Client: The target is the tRNA threonylcarbamoyladenosine biosynthesis protein TsaB, from Gammaproteobacteria.

Target sequence: MKILSLDTTEQACSAALLLDDELVERFEIAPRQHSRLLLPMVESLLAEAGLALAQLDALAFARGPGSFTGVRIATAVAQGLALGGDLPVAPVSSLLALAQGAARESGAGQVLALLDARMQEVYVLACVRGEHGLMEPLGAETVGPPAAVSLPGGGDWLLAGSGVAAYGEVLAHLGGTRLPEWQVHAADVARLAVALVRRGETVAAEAALPVYLRDQVAQKMTPLN

Starting minibinder sequence: MSRRGRRQMRLILRLLAAVLREQAERRRRGLFNREIDEQFELALEILAEQAEEVIREERRRRR

A model of the two together, with the target as the first chain:
Amino acid sequence: MKILSLDTTEQACSAALLLDDELVERFEIAPRQHSRLLLPMVESLLAEAGLALAQLDALAFARGPGSFTGVRIATAVAQGLALGGDLPVAPVSSLLALAQGAARESGAGQVLALLDARMQEVYVLACVRGEHGLMEPLGAETVGPPAAVSLPGGGDWLLAGSGVAAYGEVLAHLGGTRLPEWQVHAADVARLAVALVRRGETVAAEAALPVYLRDQVAQKMTPLN
Amino acid sequence: MSRRGRRQMRLILRLLAAVLREQAERRRRGLFNREIDEQFELALEILAEQAEEVIREERRRRR
């Protein structure tokens, strides 16, 4: 199984190449440089592996939610690669990928993934460890004020991601352990994509669209930085 | 242009050609979808920006 995966949904830019049971990642925290870095990362991974694009089995990408501009960059590059290689695409929730990596890093079995959605909101997904160490969503992805965030059940929860970094004081009443600097990794996107590709739950390039939980028109009218 | 720059440009041009070909095919088949069409236009813009960045990076290396 050969999967190339992408993430540019937040501050980090990453690409990963899964070759059966081996995984190689390029990862860089590079705000506002995703468009410059992503394709060089992809080219580098393919060159190192000695693979042509058409030799891949699928593309995967973090389809959002996340930075409006960032999600669109990952989507566009995934579509170009899929068309260029005649490849199916596995879109993966960025919140689920965040939880996958946080669980891998911490050993946590329950992760509340929180991404900073700007405008005093967070994107949230509760995730639990499922079969073969893959995180599974517990309910739907949501967007809303950090003050409205709740834990879906008891036990030890890890709160992970930029939403925790941005709204730690508002979230203090939830308790739990914290991983506020954790970033989405394309490596975790690839790990989650394996099952989707095996089940044929992939889409053609034109259907590999971003997921917006919130209308982003206002952000387009506001200068970035 | 360096060897890395040539490899990067080759990949970018392959992707640009593939997106343009797909757009042309969809037009010939009368397939219209605003969201898909706008996303393909964005893909072309991003890939073009990538090509310009490769060119700029190669100019910096010569200096």

Consultant: Structures and binding changes alike are computed rather than measured, and each comparison reflects how a model rates the interface it predicts.

Client: The first candidate is I12E, in the binder's first helix, where I12 only grazes target L39. What happens?

Consultant: It is predicted to bind far worse, so the starting design remains the baseline. No reliable placement on the target emerges, leaving no new contacts to read. A charge may be costly so near a hydrophobic target side chain.

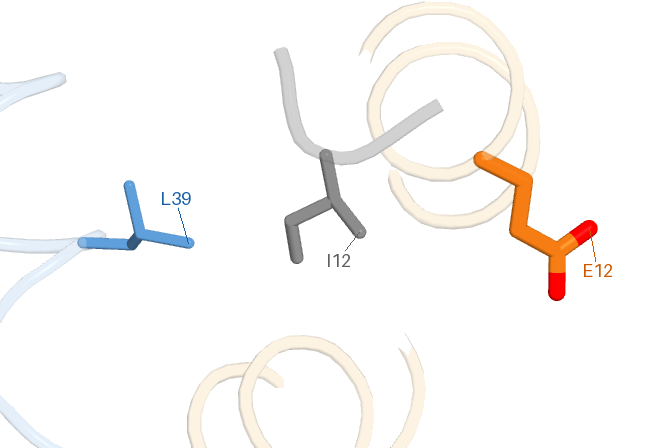
I12E near target L39, with the variant laid onto the earlier pose, the old side chain in gray, the new in orange and target residues in blue. In every panel, a dashed line is a polar contact in that particular model; the description keeps to bonds found in a majority of the models.

Client: Along the same helix, A18 rests against target L83. What about A18Y?

Consultant: Predicted binding is much worse. The tyrosine touches target L83 and G84, but binder R14 loses its hydrogen bond to the G84 backbone. The ring is probably too bulky for a spot where the helix runs close to the target.

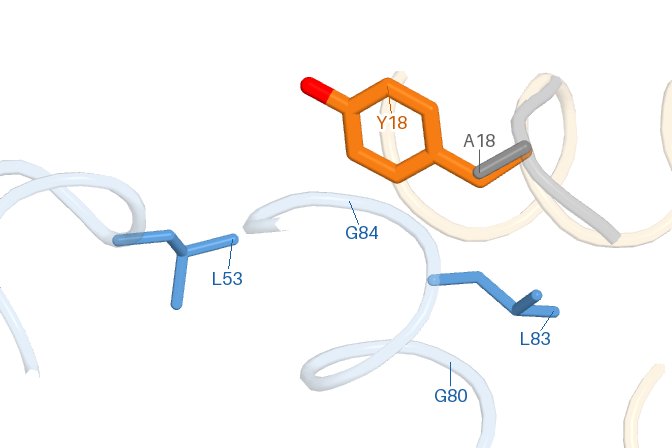
A18Y with target L53, G80, L83 and G84.

Client: Binder L15 sits against target G80 and L81. How does L15F fare?

Consultant: This candidate is predicted to bind far worse. Phenylalanine keeps both contacts and reaches target L39 and V77, while gains elsewhere include a salt bridge from binder E38 to target R72. The contacts don't explain the loss, though a rigid ring may fit less well than leucine.

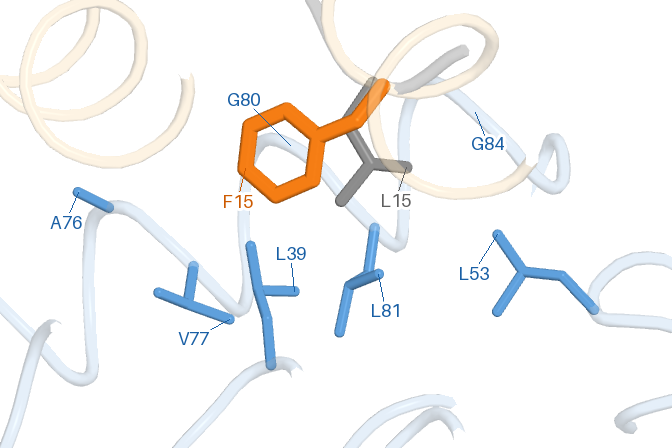
L15F among target L39, V77, G80 and L81.

Client: In the binder's second helix, L42 leans on target R72. What does L42E do?

Consultant: It makes predicted binding far worse. The binder takes a different pose, with the glutamate forming salt bridges to target R32 and R118 instead of pairing with R72. Leucine's nonpolar packing, possibly along the arginine's carbon chain, seems to help hold the original arrangement.

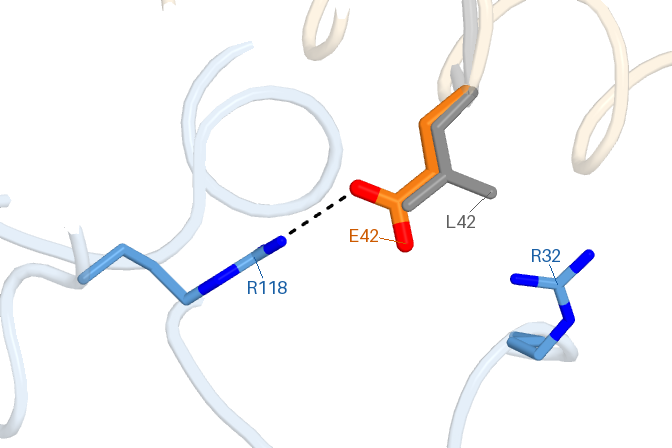
L42E with target R32 and R118, the old binder laid onto the new pose.

Client: Back on the first helix, E22 touches target L83 and lies near target E206, another negative charge. And E22F?

Consultant: That is predicted to bind better, and it becomes the baseline. F22 lies against target L83 and E206, while binder R7 gains contact with target A47 and binder F40 with target A205. Relief of charge repulsion is a likely reason, though this substitution alone can't separate that from the ring's packing.

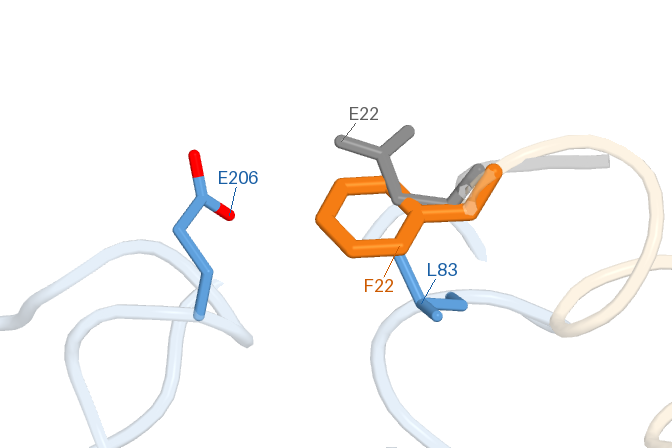
E22F beside target L83 and E206.

Client: F32, in the binder's loop, has no lasting contact with the target. Does F32R matter?

Consultant: Predicted binding is about the same, and the substitution isn't kept. The arginine makes no steady contact either. Some contacts come and go elsewhere, but this position appears to lie outside the interface.

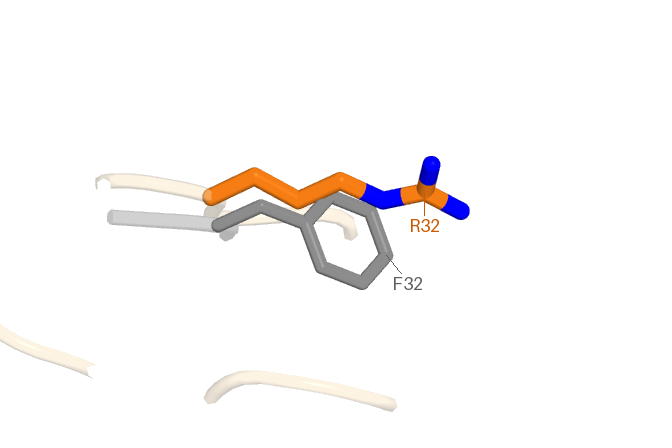
F32R in the binder's loop, with no target residue near enough to draw.

Client: Its neighbor L31 also lacks a steady partner on the target. What about L31R?

Consultant: The prediction hardly moves, so the baseline stands. The arginine finds no partner, which probably explains the tolerance. A few contacts drop away elsewhere at no evident cost, including a salt bridge between binder E53 and target R36.

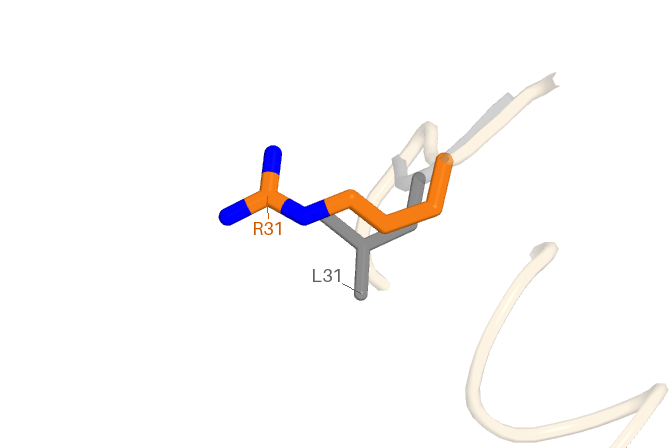
L31R in the binder's loop, with no target residue within drawing range.

Client: L11, on the first helix, lies against target E43. How does L11R compare?

Consultant: It is predicted to bind far worse than the baseline. Although arginine could in principle pair with that glutamate, no dependable pose emerges. Target V42, L53 and L81 are also nearby, so the leucine may occupy a largely hydrophobic site that suits a charge poorly.

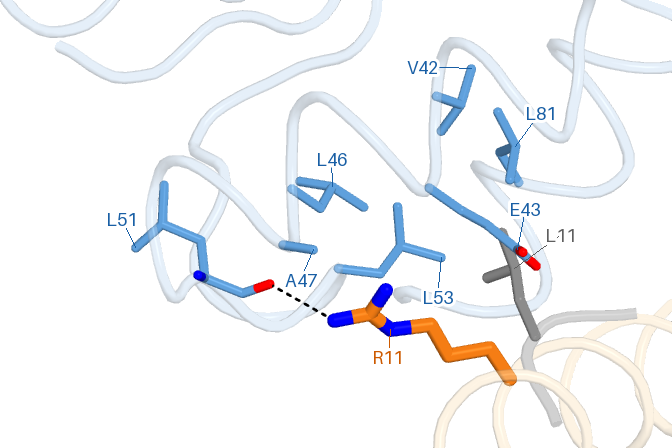
L11R with target V42, E43, L46, A47, L53 and L81.

Client: And L11K, replacing the same leucine beside target E43?

Consultant: Again predicted binding is far worse, with no trustworthy placement, so L11 stays. Both positive side chains give the same result, suggesting that a nearby opposite charge can't make up for lost hydrophobic packing here.

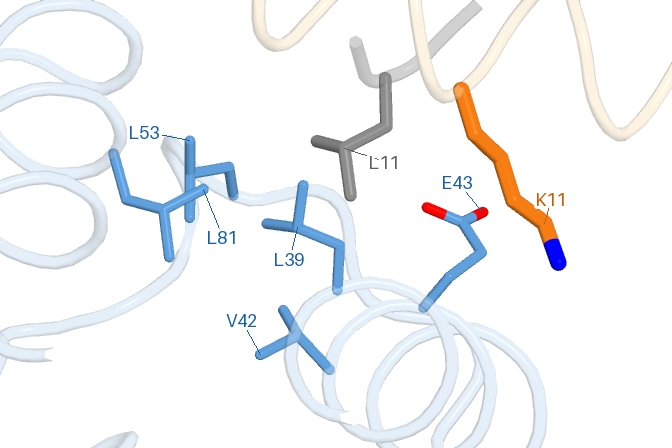
L11K with target L39, V42, E43, L53 and L81.

Client: What does L15H do to the binder leucine that meets target G80 and L81?

Consultant: The candidate is predicted to bind much worse. Histidine retains those contacts and adds target L53, and binder E49 gains a hydrogen bond to target S35. With both a polar ring and a nonpolar one faring badly, I infer that this site favors leucine's branched aliphatic shape.

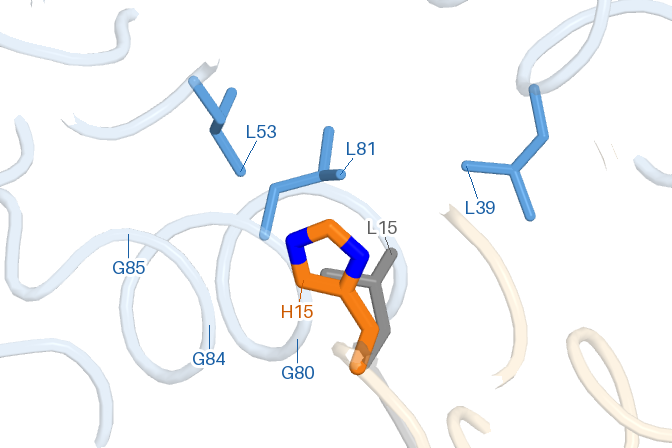
L15H among target L53, G80, L81 and G84.

Client: E35, early in the binder's second helix, touches target L209. What comes of E35T?

Consultant: There is no appreciable change in predicted binding, and E35 stays. Threonine touches target L209 too, while the salt bridge from binder E53 to target R36 disappears. The contact at position 35 apparently needs neither glutamate's length nor its charge.

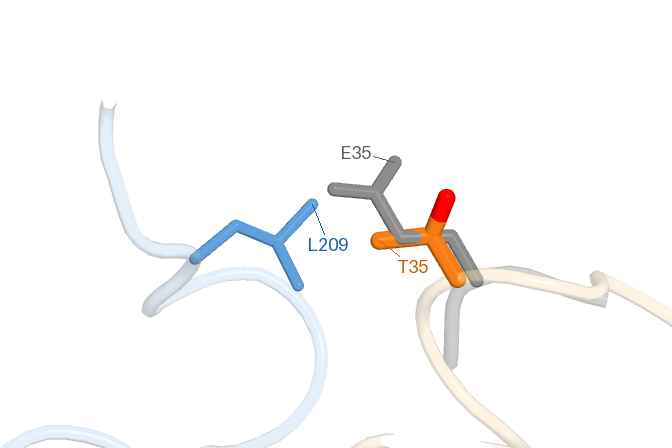
E35T beside target L209.

Client: The baseline's F22 rests on target L83 and E206. What happens with F22N?

Consultant: It is predicted to bind about as well, and the baseline keeps F22. Asparagine holds the contact with target L83 but not E206. Since a small neutral side chain does about as well as the ring, the earlier gain probably owes more to removing the negative charge than to aromatic packing.

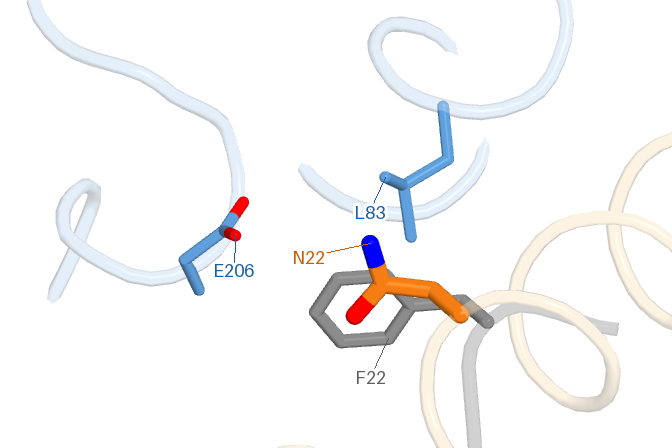
F22N beside target L83 and E206.

Client: Returning to binder A18, against target L83, what about A18G?

Consultant: Predicted binding stays roughly level, and alanine is retained. Glycine only brushes target L83 and G84, while binder R14 gains packing against G84. Set beside the tyrosine result, this suggests that being small matters more here than the methyl group's contact.

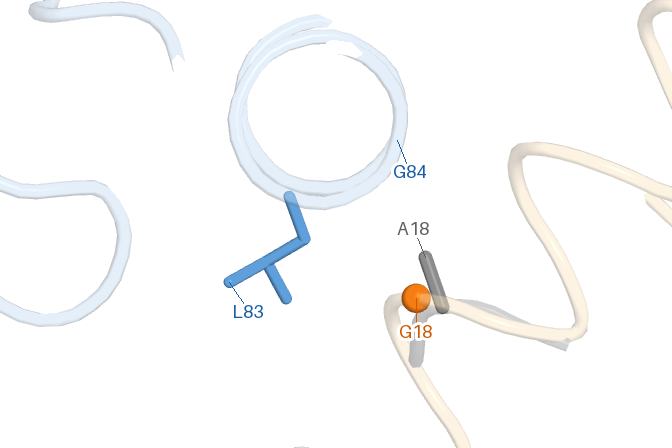
A18G with target L83 and G84.

Client: On the second helix, I36 contacts target E206. How does I36Y do?

Consultant: It is predicted to bind worse and is set aside. Tyrosine reaches target L209 as well as E206, but binder F40 loses target A205 and binder R7 loses target A47. Accommodating the larger ring may shift the binder enough to loosen other packing.

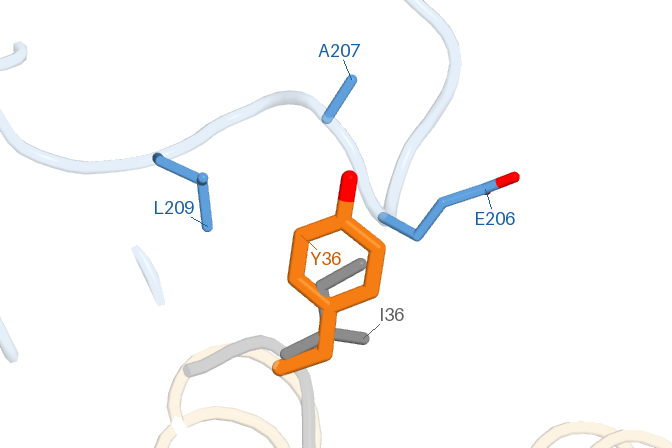
I36Y with target E206, A207 and L209.

Client: In the current baseline, I12 has no consistent target contact. What does I12F change?

Consultant: Predicted binding is essentially unchanged, so I12 remains. Phenylalanine reaches target L39, but binder L15 loses target G80 and binder E53 loses its salt bridge, so the effects may cancel. Given the glutamate result, this position seems to accept extra hydrophobic bulk much more readily than a negative charge.

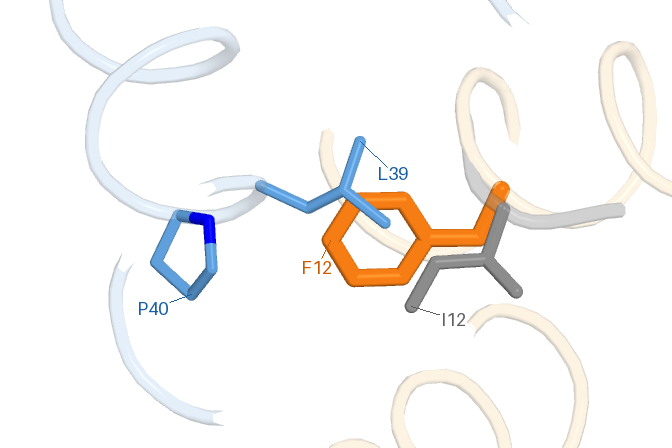
I12F beside target L39 and P40.

Client: Binder Q39, on the second helix, hydrogen bonds to the backbone of target R72 and touches target T75. What about Q39L?

Consultant: This one is predicted to bind better and becomes the baseline. Leucine gives up the hydrogen bond and nestles against target R72 and T75. Binder E35, F40 and E53 lose their respective links to target L209, A205 and R36. The likely benefit is a nonpolar side chain covering the carbon-rich parts of arginine and threonine, where glutamine's hydrogen bond may barely repay the cost of shedding water.

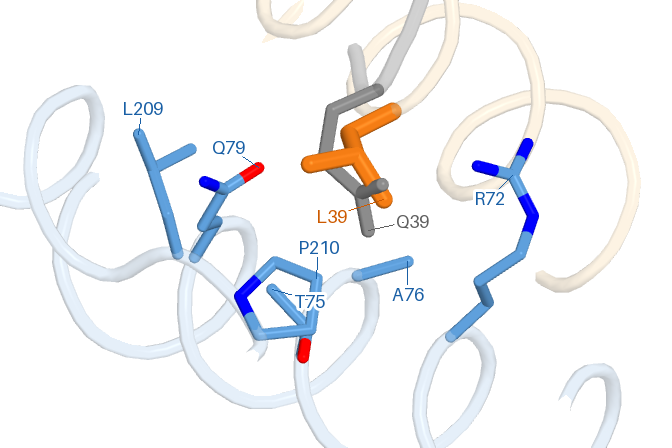
Q39L among target R72, T75, A76 and Q79.

Client: Which design comes out best overall?

Consultant: The one carrying E22F/Q39L. It is predicted to bind far better than the starting design, and its interface is modelled with confidence.

Final sequence: MSRRGRRQMRLILRLLAAVLRFQAERRRRGLFNREIDELFELALEILAEQAEEVIREERRRRR

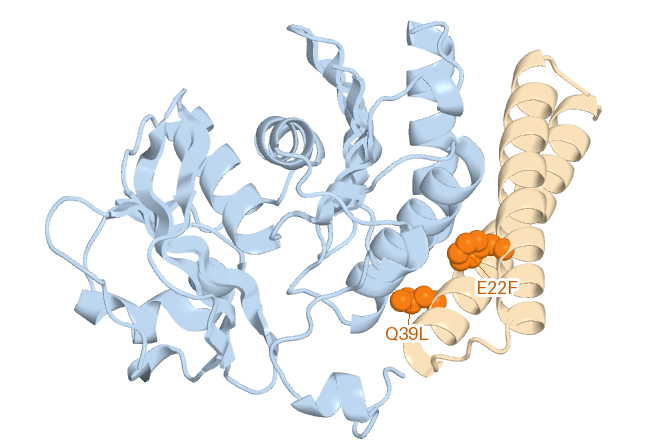
The whole final complex, with the target in pale blue, the binder in pale orange and the E22F/Q39L side chains as orange spheres.

Client: So what does this target want from a binder?

Consultant: The predictions favor two helices presenting a closely fitted, mostly nonpolar face. On the binder's first helix, they favor leucine at 11 beside target E43, leucine at 15 against target G80 and L81, a small residue at 18 by target L83, and an uncharged one at 22 near target E206. On the second, they favor leucine at 39 against target R72 and T75, leucine at 42 against target R72 and A76, and isoleucine over tyrosine at 36.

In the modelled complex, binder F40 also lies on target Q79, L83 and E206, binder A43 on target A76, and binder I46 on target I73 and V77. Binder R7 forms a salt bridge with target E43, and binder R14 a hydrogen bond with the backbone of target G84. No candidate varies these positions, so their preferences remain open.

The predictions argue against positive charge at binder position 11, negative charge at 12, 22 or 42, and rings at 15, 18 or 36, even when those add contacts. They are largely indifferent to the substitutions at 31, 32 and 35. Overall, they favor side chains that fit the local shape over added bulk or charge pairs made at the expense of a packed leucine.